User: What surface does this minibinder cover on its target, a transcriptional regulator from Betaproteobacteria?

Target sequence: MNIKAKAKKATKDLSPQAMEEVFARVAEYFNVLSEPSRLRIMYAVCSGEKSVSEVIELCGSSQANVSRHLTALHKAGILLRRKEGTTVFYSIADNATVEMCQTVCAKIAESLH

Starting binder: SPEEELKKLNEKLLAENQDLKDEAEEILKKKAERKGGGKEERAQFEKELDEFIEKMDGVMEMVDKGEITIDEAREMFKKIREEVKEVGEQ

Predicted complex (target, then binder):
Amino acid sequence: MNIKAKAKKATKDLSPQAMEEVFARVAEYFNVLSEPSRLRIMYAVCSGEKSVSEVIELCGSSQANVSRHLTALHKAGILLRRKEGTTVFYSIADNATVEMCQTVCAKIAESLH
Amino acid sequence: SPEEELKKLNEKLLAENQDLKDEAEEILKKKAERKGGGKEERAQFEKELDEFIEKMDGVMEMVDKGEITIDEAREMFKKIREEVKEVGEQ
């Protein structure tokens, strides 16, 4: 999939003012991801849907911290939330985020060898 | 077993925390739309929502620290829900 062609199609005919709003919102999006705990949660969820308890176990963080970060990721539109009985599950809403994070993680991981 | 009942109670608390956050967002968003839905109303919505989210996160932190029980946290969520509804009616 050509990400450059996809972005060009999506931004076609936008005014310069509209493009400035796009850049501002993209910057906010990356600010949400600029927290290691949120990236760790993303990593835990990117392999498939997880309950809040499963994320807590995988990340080794307190439930308050995990809940806070899950809330931030959901508000940003990065995660979906659904409830089944008394259990809350999170999944990736934005496939572009998953793809980007996997790519950056792989690149950095290779540089540490 | 007592261990499984505690885990179930904690799962319910986690779900109630997320449900209350969703409810707060819906209520405060409706208030913002009712008042015009402009730039100022959206800013007020974000501020109010963030304040309630911080209250809910604080309750979860108190549970983590052992300062309150799960049942006490659920009672605090009930009070926060009432506050959200009052603010939403303003």

Expert: The binder's first two helices cover a helical patch and the neighbouring strands, a largely polar surface rich in arginine and lysine. Every structure and binding effect here is computed, not measured.

User: Each round mutates the working design, the best binder so far. Leu9, in helix 1, has no lasting target contact. Could Leu9Glu weaken the interaction?

Expert: Yes, it is predicted to, so the starting binder stays. The mutant cannot be placed reliably on the target, and the contacts do not explain why.

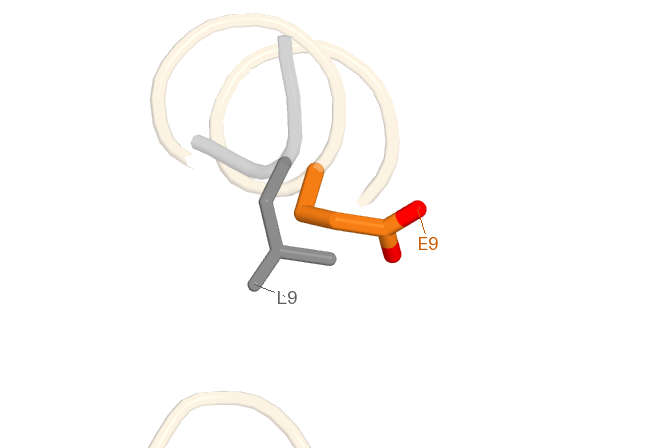
Leu9Glu, with the old side chain gray and the new orange; target residues, blue in close-ups, are too distant to appear. In every panel, a dashed line is a polar contact in that particular model; the text counts only contacts that most of the models share.

User: In helix 1, Lys8 makes no regular contact, while Ala15 grazes target Lys83, Thr86 and Val88. In which direction do Lys8Ala and Ala15Ser push binding?

Expert: Predicted binding stays about level, and neither is kept. Ala8 remains off the interface, while Ser15 rests against target Thr86 and hydrogen bonds to its backbone. That bond may only repay the cost of taking the hydroxyl out of water.

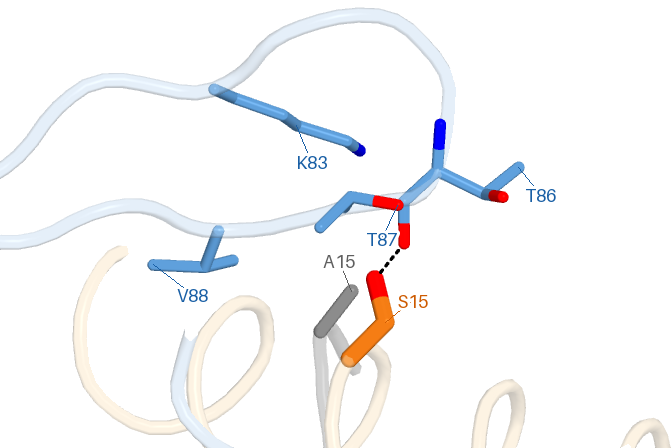
Ala15Ser beside target Lys83, Thr86, Thr87 and Val88.

User: Leu14 in helix 1 nestles against target Val52, Ile56 and Gln63, and Glu54 in helix 2 skims target Arg68. Imagine the working design with only Leu14Met and Glu54Ile. How would its affinity compare?

Expert: It is predicted to be lower, so both are dropped. No dependable bound arrangement emerges. Flexible methionine may fit the hydrophobic patch less well, or losing an acid near Arg68 may hurt.

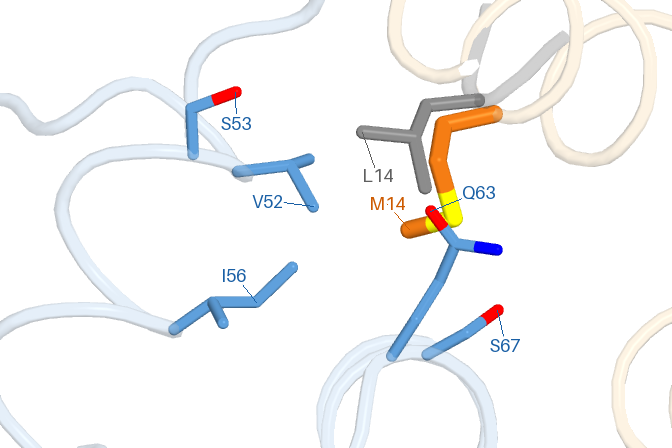
Leu14Met among target Val52, Ser53, Ile56, Gln63 and Ser67.

User: Asp22 in helix 1 forms a salt bridge with target Arg81, and Ile53 in helix 2 leans on target Thr71. Do Asp22Glu and Ile53Tyr improve binding?

Expert: Yes, in the prediction, and both enter the working design. Tyr53 still lies against Thr71, while Glu22 only brushes Arg81. Binder Gln18 leaves Arg81 and, along with Asn17 and Lys21, gains hydrogen bonding to target Ser67. Helix 1 may therefore sit better, though neither mutation can be credited alone.

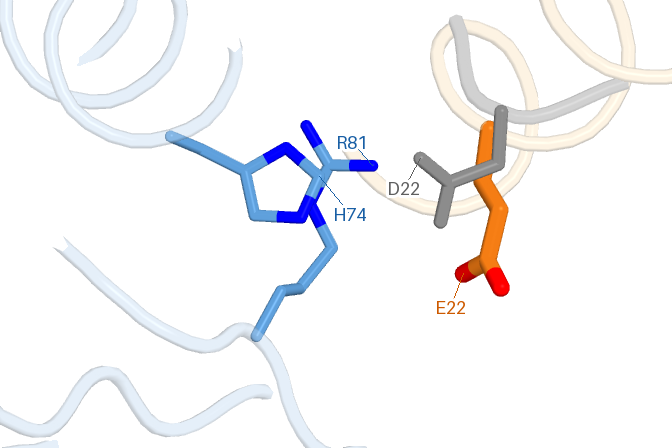
Asp22Glu with target His74 and Arg81.

User: Binder Gln18 now hydrogen bonds to target Ser67 and Tyr90 and lies against Val88 and Tyr90. Binder Ala15 grazes target Thr86 and Val88, and binder Leu9 has no partner. What is the verdict on Leu9Glu, Ala15Ser and Gln18Phe: tighter, looser or the same?

Expert: About the same, as modelled, so none is kept. Phe18 meets the target's strands at Arg81, Lys83 and Val88, while Ser15 hydrogen bonds to target Lys83 and touches Thr86. Binder Asp57 trades its salt bridge with target Arg68 for a hydrogen bond to Ser67. Gains and losses may cancel, especially as Leu9Glu is unfavorable alone.

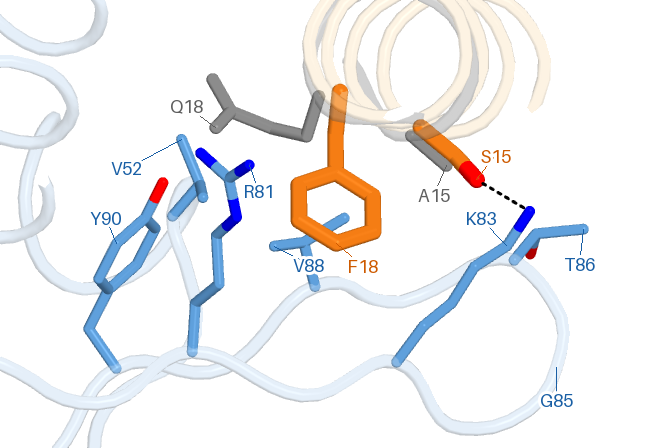
Gln18Phe and Ala15Ser near target Arg81, Lys83, Thr86, Val88 and Tyr90.

User: In helix 2, Glu46 pairs with target Lys75, Tyr53 rests on target Thr71, and Asp57 pairs with target Arg68. Are Glu46Ala, Tyr53Trp and Asp57Gln together expected to enhance or reduce affinity?

Expert: They are expected to reduce it, and are discarded. Trp53 reaches target Thr71 and Lys75, and Gln57 touches target Arg68 and hydrogen bonds to the Ala64 backbone. But Ala46 has no partner, and the salt bridges from binder positions 46, 50 and 57 disappear. The added packing probably cannot replace that charge pairing.

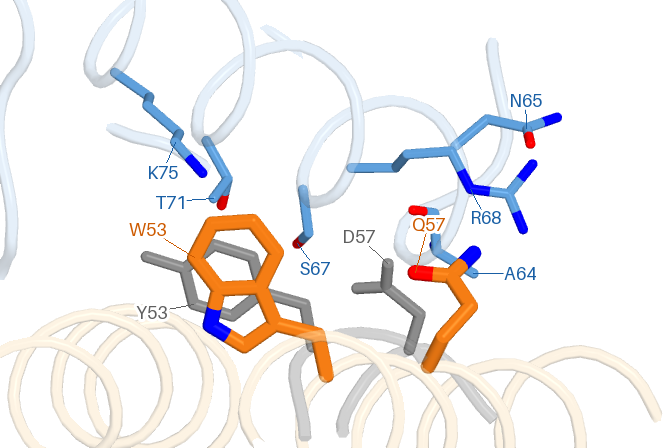
Asp57Gln and Tyr53Trp facing target Ala64, Arg68, Thr71 and Lys75.

User: Further along helix 2, Glu61 touches target Ala64 and pairs with Arg68. Binder Asp64 hydrogen bonds to the backbone of target Gln63 and Ala64 and to the Gln63 side chain. Could Glu61Ala with Asp64Asn weaken the interaction?

Expert: Yes, the predicted loss is large, so the acids stay. The complex is too uncertain to give new contacts. A carboxylate suits the exposed backbone NH groups near a helix's start, so neutral asparagine may be a poor substitute, but the lost salt bridge could also matter.

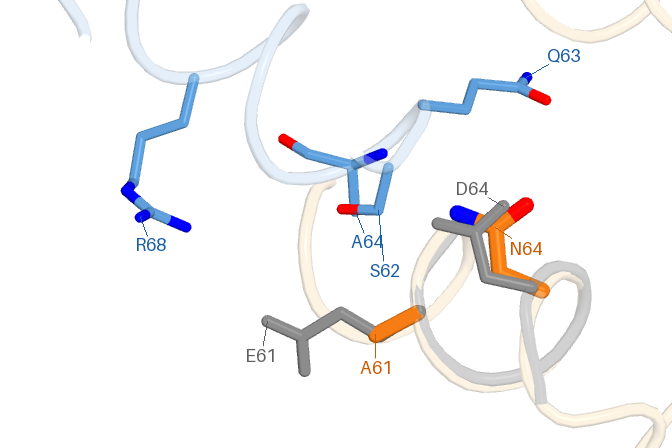
Asp64Asn and Glu61Ala beside target Ser62, Gln63, Ala64 and Arg68.

User: Asn10 in helix 1 hydrogen bonds to target Gln63, and binder Glu61 still meets target Ala64 and Arg68. Which way do Asn10Ala and Glu61Trp push binding?

Expert: Sharply downward in the prediction, and neither is kept. There is no trustworthy placement to inspect. Alanine cannot make the side-chain hydrogen bond, and tryptophan replaces charge with bulk, so either could contribute.

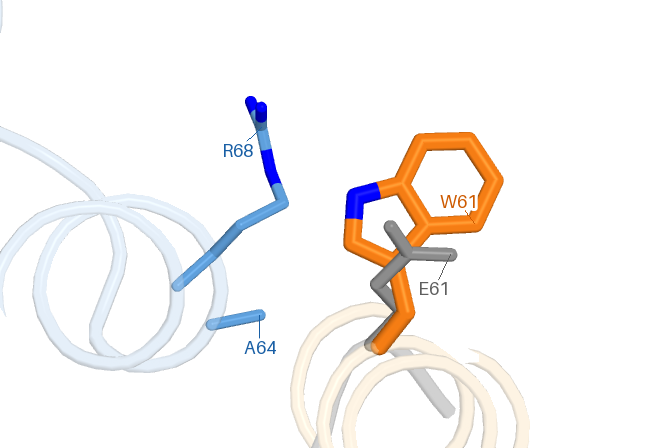
Glu61Trp next to target Ala64 and Arg68.

User: Binder Ala15 still grazes target Thr86 and Val88, binder Gln18 contacts target Ser67, Val88 and Tyr90, and Arg74 in helix 3 is off the interface. How would a version differing only by Ala15Ser, Gln18Phe and Arg74Ser compare?

Expert: Its computed affinity is higher, and it becomes the working design. Phe18 spreads over target Arg81, Arg82, Lys83 and Val88, Ser15 hydrogen bonds to target Lys83 and touches Thr86, and Ser74 stays clear. Binder Glu25 gains a salt bridge to Arg81, although Asn10, Leu14 and Asp19 lose some contact. The ring plausibly suits valine and the hydrocarbon stems of the basic side chains. The difference from the earlier Phe18 round could reflect keeping Leu9, adding Ser74, or both.

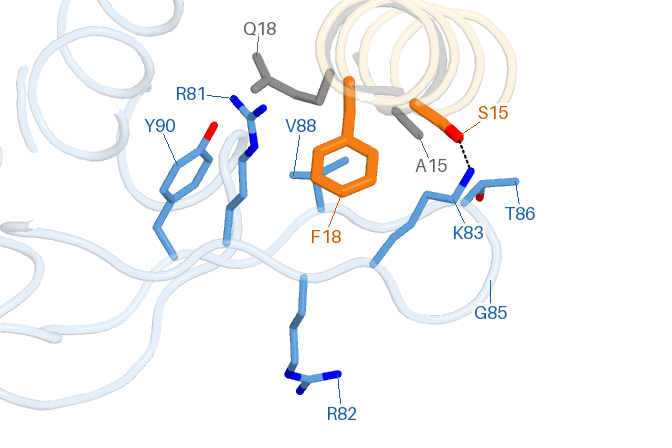
Gln18Phe and Ala15Ser with target Arg81, Arg82, Lys83, Thr86 and Val88.

User: Binder Glu54 only skims target Arg68. Does Glu54Asp improve binding?

Expert: No, it is predicted to be roughly neutral and is not kept. The shorter Asp54 has no lasting contact, suggesting that the original adds little. Binder Phe18 shifts toward target Val52, Ser67 and Tyr90, and binder Glu25 loses its salt bridge.

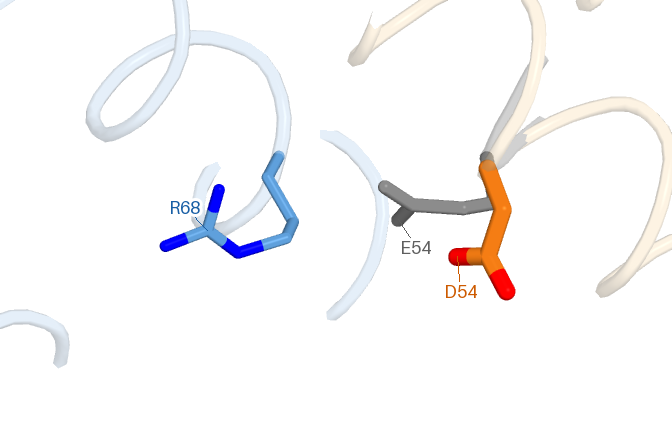
Glu54Asp near target Arg68.

User: Binder Glu61 pairs with target Arg68, and binder Asp64 hydrogen bonds to target Gln63 and Ala64. Give a verdict on Glu61Val with Asp64Thr: tighter, looser or the same?

Expert: Looser, by prediction, so the working design stands. Val61 sits against target Ala64, while Thr64 only brushes target Ser62, Gln63 and Ala64. A small hydrophobic contact apparently cannot make up for the salt bridge and hydrogen bonds.

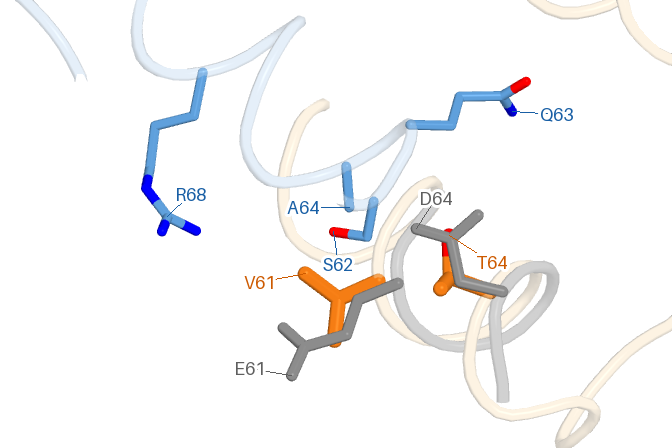
Asp64Thr and Glu61Val opposite target Ser62, Gln63, Ala64 and Arg68.

User: Binder Ser15 contacts target Lys83 and Thr86, Glu22 now pairs with target Arg81, and Asp64 holds target Gln63 and Ala64. Should Ser15Asn, Glu22Trp and Asp64Tyr enhance or reduce affinity?

Expert: They are expected to reduce it greatly, and all are dropped. The binder's position becomes uncertain. Swapping paired acids for large aromatics may both remove polar bonds and crowd the interface, but the individual effects cannot be separated.

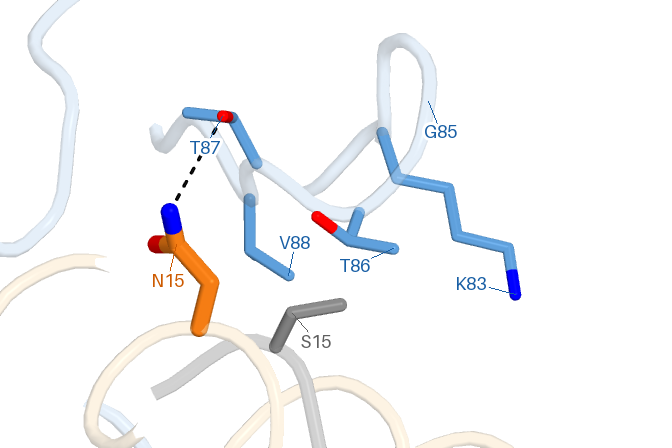
Ser15Asn beside target Lys83, Gly85, Thr86, Thr87 and Val88.

User: In helix 1, Asn10 now just grazes target Gln63, and Asp19 forms a salt bridge with target Lys83. Could Asn10Arg and Asp19Gln weaken the interaction?

Expert: Yes, predicted binding falls steeply, so neither stays. Arg10 still only grazes Gln63, and Gln19 touches Lys83 without charge pairing. Binder Ser15 switches from Lys83 to the target's Thr86 backbone, and Phe18 moves off target Arg81 and Arg82. Both mutations make the binder more positive, which probably suits this basic surface poorly.

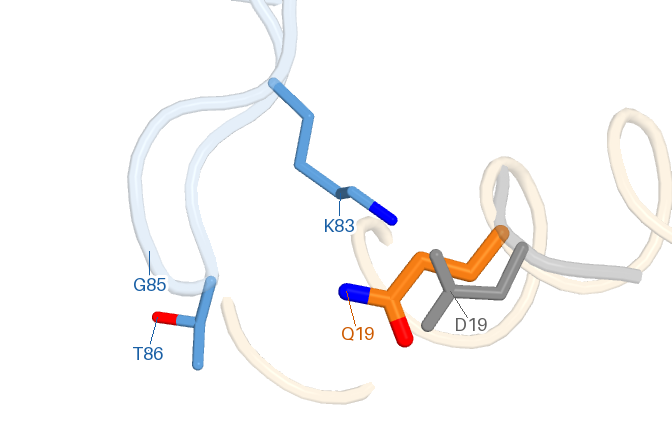
Asp19Gln with target Lys83, Gly85 and Thr86.

User: Binder Ser15 hydrogen bonds to target Lys83 and rests on Thr86. In which direction does Ser15Ala push binding?

Expert: Hardly anywhere, as computed, and serine is retained. Ala15 keeps the Thr86 contact without the hydrogen bond. Binder Asn10 regains its bond to target Gln63, and Phe18 slides toward target Val52 and Ser67. The hydroxyl thus seems dispensable.

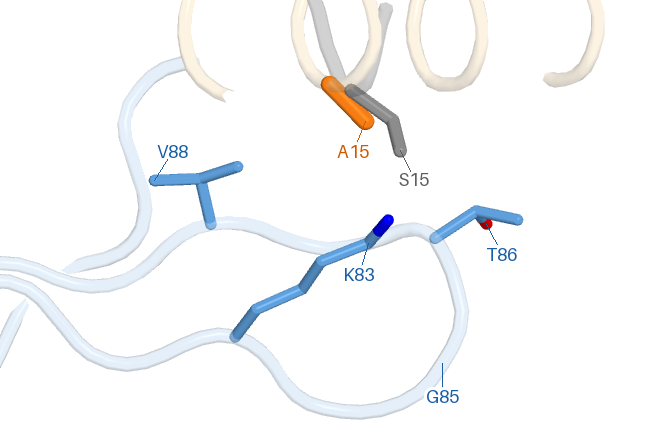
Ser15Ala near target Lys83, Gly85, Thr86 and Val88.

User: Binder Glu54 still has marginal contact with target Arg68. Imagine changing only Glu54Asn. How would affinity compare?

Expert: It is predicted to be comparable, so Glu54 remains. Asn54 makes no persistent contact, suggesting that this position's charge matters little.

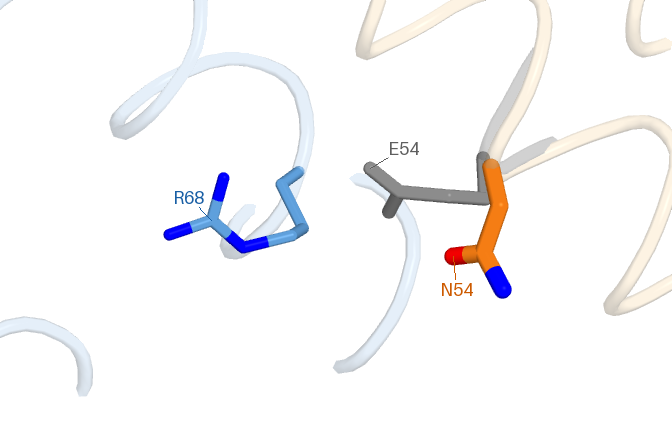
Glu54Asn beside target Arg68.

User: Met56 in helix 2 has no regular target contact. Does Met56Ala improve binding?

Expert: Yes, predicted binding improves, and the mutation is kept. Ala56 is also off the interface, but its neighbour Asp57 now touches and hydrogen bonds to target Ser67. The smaller side chain may help indirectly by letting helix 2 settle differently.

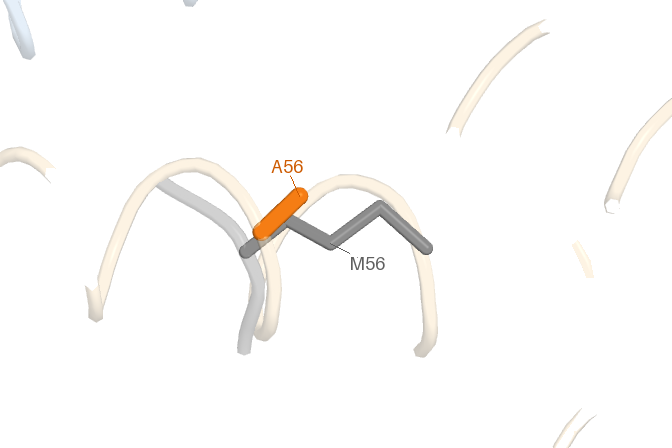
Met56Ala, with no target residue near enough to draw.

User: Which design is best overall, and what does this target want?

Expert: The best carries Ala15Ser, Gln18Phe, Asp22Glu, Ile53Tyr, Met56Ala and Arg74Ser. It is predicted to bind far better than the start, with a confidently modelled interface.

Final binder: SPEEELKKLNEKLLSENFDLKEEAEEILKKKAERKGGGKEERAQFEKELDEFYEKADGVMEMVDKGEITIDEASEMFKKIREEVKEVGEQ

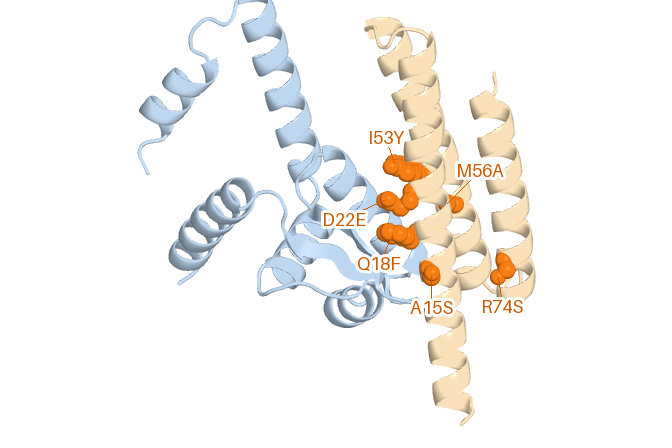
The final complex, with the target pale blue, the binder pale orange and side chains changed from the start as orange spheres.

The predictions favor binder acids facing the target's basic residues: Asp19 at Lys83, Glu22 and Glu25 at Arg81, Glu46 and Asp50 at Lys75, and Glu61 at Arg68. They also favor Asp64 at the backbone of target Gln63 and Ala64, with binder Asn17, Lys21 and Asp57 hydrogen bonding to target Ser67.

For packing, they favor Leu14 on target Val52, Phe18 on the target's strands and Tyr53 on target Thr71, although none is tested alone. Position 15 accepts alanine or serine, position 54 tolerates aspartate or asparagine, and position 56 prefers alanine to methionine.

They disfavor glutamate at position 9, despite its lack of contact. Above all, they disfavor combinations that strip acids from positions 19, 22, 46, 57, 61 or 64, whether for amides, small side chains or aromatics.